Q: What are we starting from?

A: The target is the Fe2+ transport system protein FeoA from Gammaproteobacteria: MTQTASLWNVTKGGKATVQSFVGISAIYLQRMREIGIDVGAEIICVNRPPFSAPRQFQICDGVFSLDKSIASSIQVSYA

The binder is a nanobody: QVQLQESGGGLVQPGGSLRLSCAASGSVSKEYYAGWYRQAPGKQREPVAISPSDGRTEYAEPVKGRFTISRDNAQNKVYLQMNSLKPEDTAVYYCWLYDGDTFRISWGQGTQVTVSS

Here is the predicted structure of the unmutated complex.
């Protein structure tokens, strides 16, 4: 059984597939979709700076920084 | 789209204080994180402090209790109050700003802080 986890907790180098969204406004969901984050998208964690600083993810052809609130709203499964 | 300018660096004696400012211009999100990193010669850039948009702050252990990050959201400015400065605080200090609307981080060009007798 595939476990769903928060994108925030994906380790560096980890690859995950978006399953659902929790606790996010329609405006931010639209912004995430504009950079390629939607159900079924594959995301790779590129860098995890210390503290609760935004973490970096490869999404399609781009690398983006997501803060804890945004990344925690994205539920993923591990590949 | 956000441009950052640091100021307030300089030479200060051990035990002294300095206040760094970071002015953000351009399209600044209402939901931004701001912070400071520093880089001493020959060392990797290291985190100093972070201020999420909701005001919760985090500090690196070596500066905890001596440095205070604050922000003025009306003026889009971020400050770092540095008290009880030590020679090991000597570094180039960079501010950075994360824009939660575009999911991008902007960096300033840095300001030199030198703590020496």

Q: Where do they meet?

A: On the target's loop residues P49 to P54 and D67, a strand including F64, S65 and L66, and helical residues including Y28, R31, M32, I35 and I70. Numbering is sequential along each chain, without an antibody scheme. All structures and binding effects here are computed, with no assay behind them. Each step mutates the best binder so far, the parent.

Q: The binder's I50, in CDR2, rests on the target's F51 and A53. Is I50V harmful or helpful?

A: Neither; it is predicted to be roughly neutral, so the parent stays. The shorter valine keeps F51 but loses A53, and the binder's E58 loses its hydrogen bonds to the target's S52. Those contacts seem dispensable.

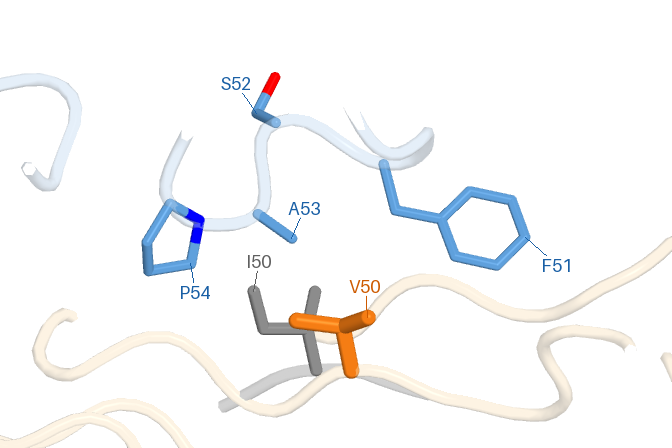
I50V near the target's F51 to P54, with the old side chain gray, the new one orange and target residues blue. Here and below, any dashes link polar atoms that lie close in one sampled model; the text counts only contacts that most of the models share.

Q: T102, in CDR3, grazes the target's F64. Does T102N do anything to binding?

A: Not really, in the model. Asparagine stays just as peripheral, and is not kept.

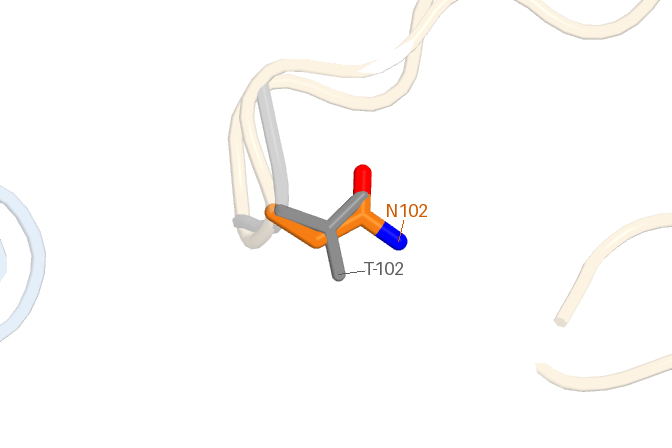
T102N, with no target residue close enough to draw.

Q: Y59, in CDR2, only brushes the target's F51. Does Y59T impair binding?

A: No, predicted binding is intact, and the parent is unchanged. Threonine still brushes F51, the binder's A60 now packs there, and E58 loses its bond to the target's S52 backbone. The ring appears unnecessary.

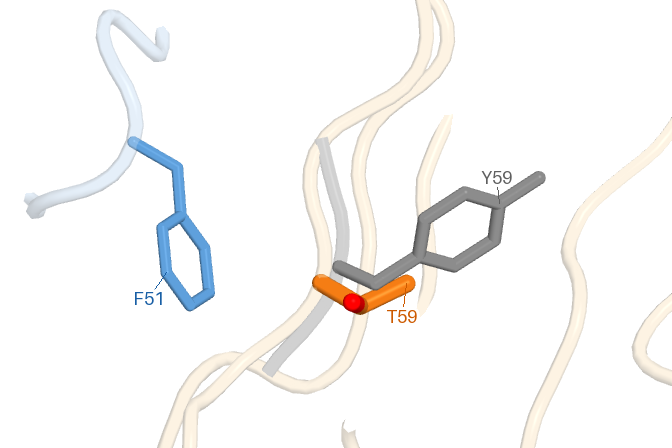
Y59T beside the target's F51.

Q: Y33, in CDR1, contacts the target's P54 and D67. Y98, in CDR3, lies against P54, S65, L66 and D67, hydrogen-bonding to D67's side chain and backbone. Do Y33W, Y98S and T102L together help or harm?

A: They are predicted to harm greatly and are discarded. No reliable bound structure emerges. Serine probably cannot fill Y98's space, though the mutations cannot be separated.

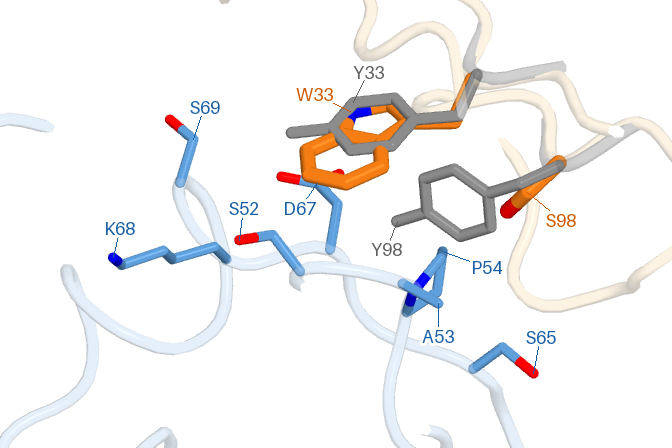
Y98S and Y33W overlaid on the parent's pose, near the target's P54, S65 and D67.

Q: F103, in CDR3, nestles among the target's R31, M32, I35, F64, L66 and I70, its backbone bonded to S65's. Does F103H change binding?

A: Yes, it sharply weakens predicted binding and is dropped. The model cannot place the binder confidently. Histidine is smaller and more polar, likely a poor match for this mostly greasy pocket.

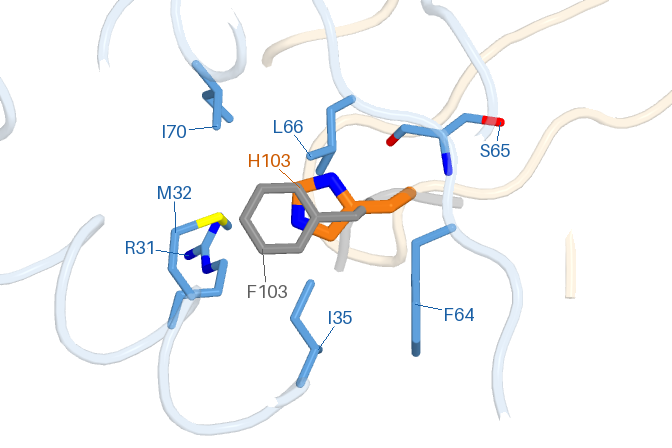
F103H among the target's R31, M32, I35, F64, L66 and I70.

Q: E58, in CDR2, contacts the target's F51 and hydrogen-bonds to its S52. In CDR3, R104 grazes F64 and I105 rests on S65. Do E58R, R104Q and I105R impair binding?

A: Yes, severely in the prediction, leaving no dependable pose, so the parent stands. Long, charged arginines may not fit at 58 or 105, but no single mutation can be blamed.

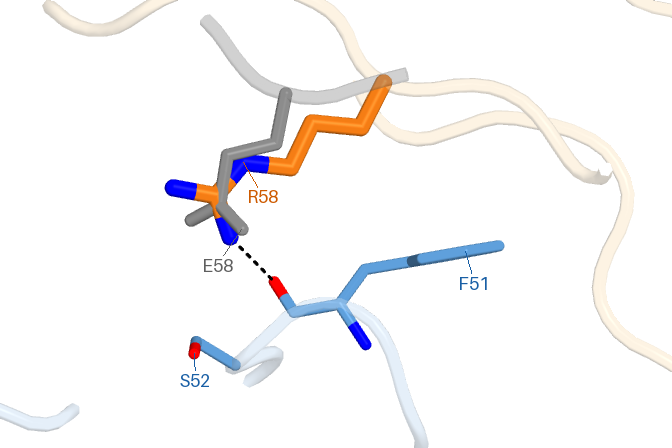
E58R near the target's F51 and S52.

Q: W96, in CDR3, sits against the target's P54, as does Y98, while I50 meets F51 and A53. Is combining I50F, W96F and Y98F harmful or helpful?

A: Very harmful, by prediction, and it is set aside. The binder's position becomes uncertain. Losing Y98's hydroxyl, shrinking W96 or crowding position 50 could each contribute.

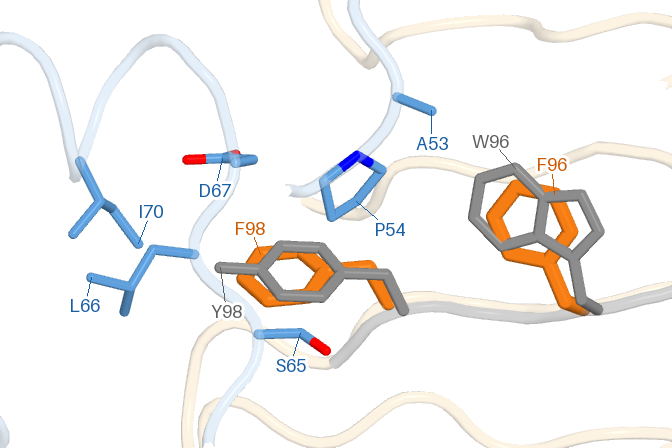
Y98F and W96F near the target's P54, S65 and D67.

Q: With I50 and Y59 by the target's F51, and Y98 bonded to its D67, do I50L, Y59Q and Y98H affect binding?

A: Yes, they weaken modelled binding and are not kept. Leucine trades the target's A53 for S52, and glutamine makes no lasting contact. H98 keeps P54 and bonds to S65's backbone but loses L66 and D67, a plausible cause. The binder's D101 also stops packing against the target's R31.

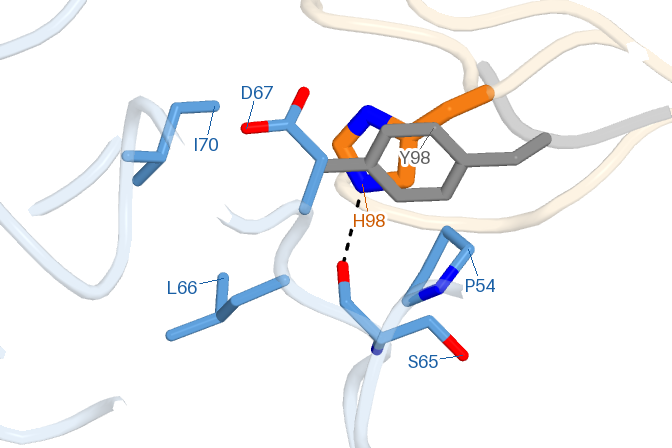
Y98H near the target's P54, S65, L66 and D67.

Q: The binder's P52, in CDR2, has no consistent target contact. Does P52Y impair binding?

A: No, it greatly improves predicted binding and gives a new parent. Tyrosine packs against the target's S52 and hydrogen-bonds to its backbone, while the binder's E58 gives up its bonds there. An idle position now grips the loop, which likely explains the gain.

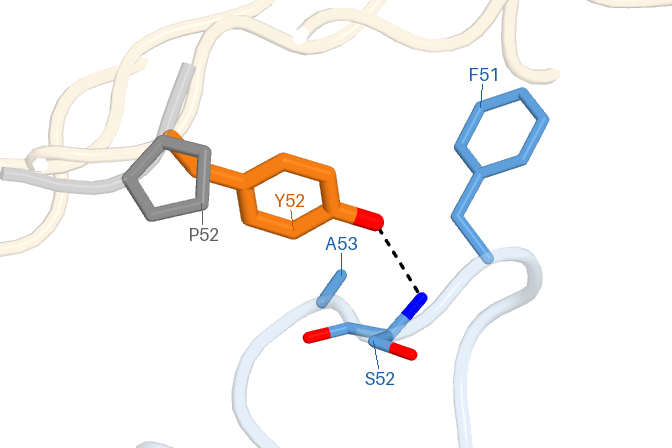
P52Y beside the target's F51, S52 and A53.

Q: G100, in CDR3, hardly reaches the target's Y28 and D67. Is G100R harmful or helpful?

A: Helpful in the model, and it is carried forward. Arginine lies against D67 and forms a salt bridge with it. That charge pairing apparently outweighs the binder's D101 losing its hydrogen bond to the target's Y28.

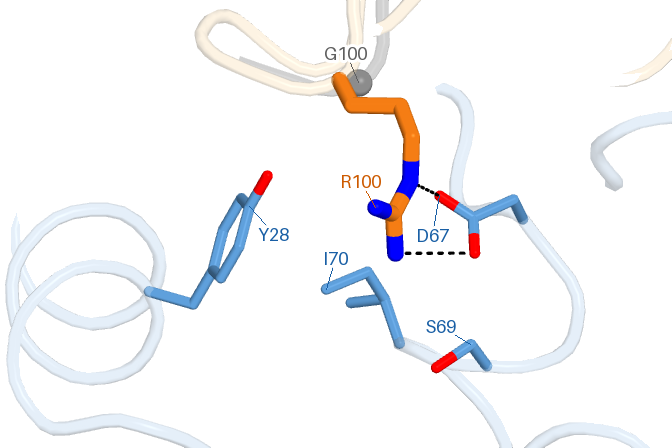
G100R near the target's Y28, D67, S69 and I70.

Q: Y33 still contacts the target's P54 and D67. Does Y33H alone do anything?

A: Yes, it weakens computed binding greatly, so tyrosine stays. Histidine leaves P54 and bonds to D67, while the binder's Y98 loses its bond to D67's side chain. Y98 gains a bond to the target's S65 backbone, and R100 reaches S69 and I70, seemingly without compensating. H33 may be competing with Y98 for D67.

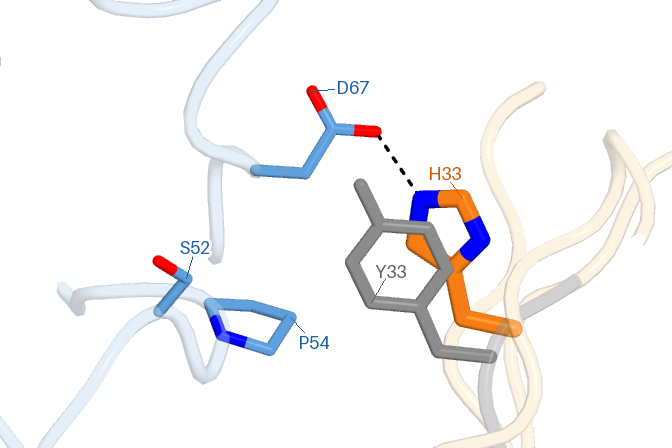
Y33H near the target's P54 and D67.

Q: E31, in CDR1, skims the target's Y28, and D101, in CDR3, forms a salt bridge with its R31. Does Y33H combined with E31I and D101N impair binding?

A: No, predicted binding improves, and all three enter the parent. I31 makes no regular contact, and N101 rests on the target's R31 without the bridge. H33 now sits on P54, and Y98 keeps its D67 bonds. The binder's Y32 gains contact with D67, Y98 bonds to S65's backbone, and R100 to S69. Histidine's effect evidently depends on context. Removing two negative charges may suit the area around D67, but neither removal is tested alone.

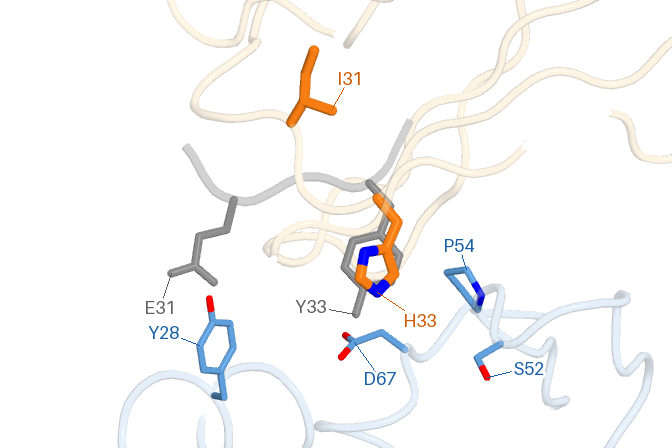
Y33H and E31I near the target's Y28, P54 and D67.

Q: Y59 remains at the fringe of the target's F51. Is Y59H harmful or helpful?

A: Neither, the model suggests, so it is not adopted. Histidine is equally marginal, consistent with a tolerant position.

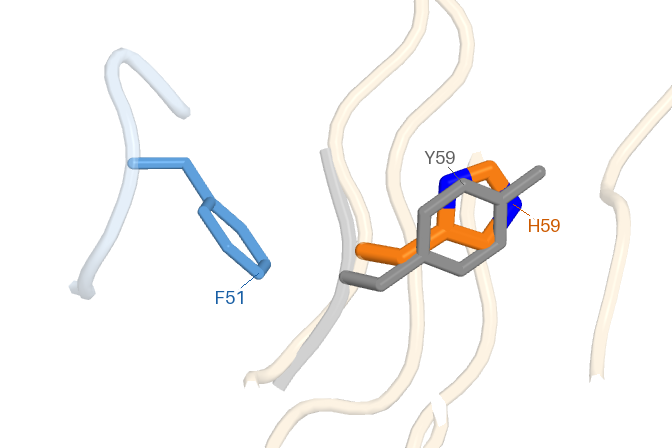
Y59H beside the target's F51.

Q: R104 now packs against the target's F64, Y98 bonds to S65 and D67, and Y59 skirts F51. Do Y59F, Y98R and R104N alter binding?

A: Yes, predicted binding falls steeply, with no trustworthy pose, and the parent remains. Flexible arginine may replace Y98's flat ring poorly despite the nearby acid, though the other mutations could contribute.

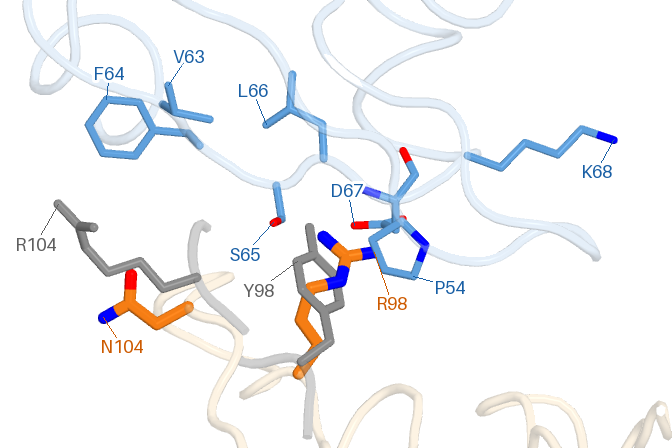
Y98R and R104N overlaid on the parent's pose, near the target's P54, F64 and D67.

Q: The binder's Y52 hydrogen-bonds to the backbone of the target's S52. Does Y52W impair binding?

A: Yes, heavily in the model, so tyrosine is retained. Tryptophan spreads over the target's F51, S52 and A53 but lacks that bond, and the binder's I50 loses A53. Broader packing apparently cannot replace a well-placed hydroxyl.

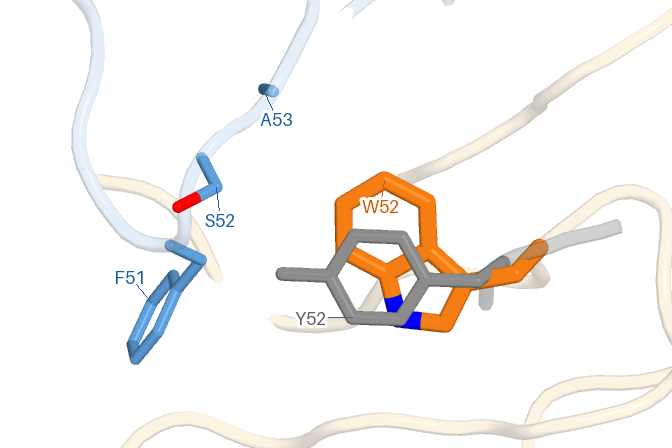
Y52W beside the target's F51, S52 and A53.

Q: Y98 spans the target's P54 and S65 to D67. Is Y98M alone harmful or helpful?

A: It is predicted to be very harmful and is dropped. No convincing complex forms. This isolates position 98, which seems to need tyrosine's combination of ring and hydroxyl.

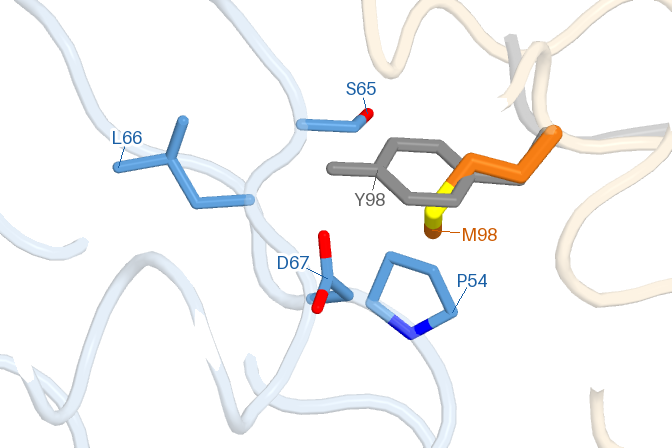
Y98M overlaid on the parent's pose, near the target's P54, S65, L66 and D67.

Q: Y32, in CDR1, touches the target's D67, and Y59 brushes F51. R100 pairs with D67, bonds to S69 and lies against Y28 and I70. Do Y32F, Y59L and R100S do anything?

A: Yes, they weaken predicted binding, and the parent holds. F32 loses contact, L59 stays marginal, and S100 reaches only Y28, hydrogen-bonding to it. H33 again bonds to D67's side chain as Y98 lets go. That shift and the missing salt bridge are plausible causes.

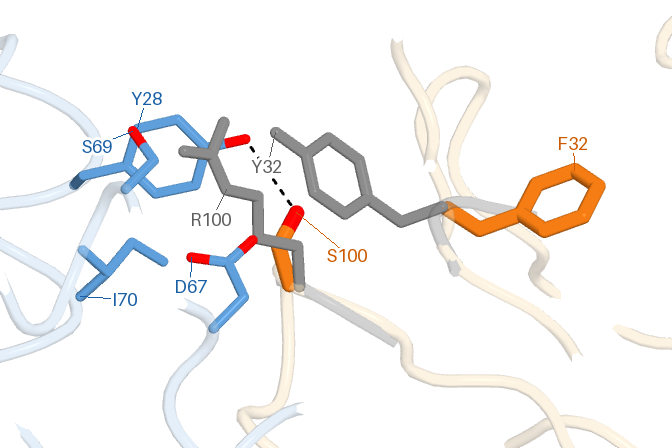
R100S and Y32F near the target's Y28, D67, S69 and I70.

Q: Which design is best overall?

A: The one carrying E31I, Y33H, P52Y, G100R and D101N, predicted to bind far better than the start, with a confidently modelled interface: QVQLQESGGGLVQPGGSLRLSCAASGSVSKIYHAGWYRQAPGKQREPVAISYSDGRTEYAEPVKGRFTISRDNAQNKVYLQMNSLKPEDTAVYYCWLYDRNTFRISWGQGTQVTVSS

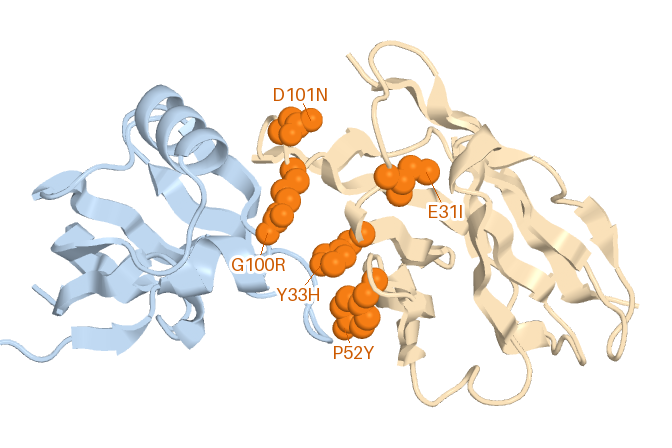
The final complex, with the target pale blue, the binder pale orange and changed side chains as orange spheres.

Q: What does this target want from a binder?

A: The predictions favor phenylalanine at binder position 103 for the hydrophobic pocket, tyrosine at 98 spanning the target's P54 to D67, tyrosine at 52 bonding to the target's S52 backbone, and arginine at 100 pairing with D67. Positions 59 and 102 look tolerant, and 50 accepts valine. The predictions argue against replacing Y98, putting a polar ring at 103 or enlarging 52 to tryptophan. Histidine at 33 is favored only alongside E31I and D101N, where it leaves Y98's hold on the target's D67 intact.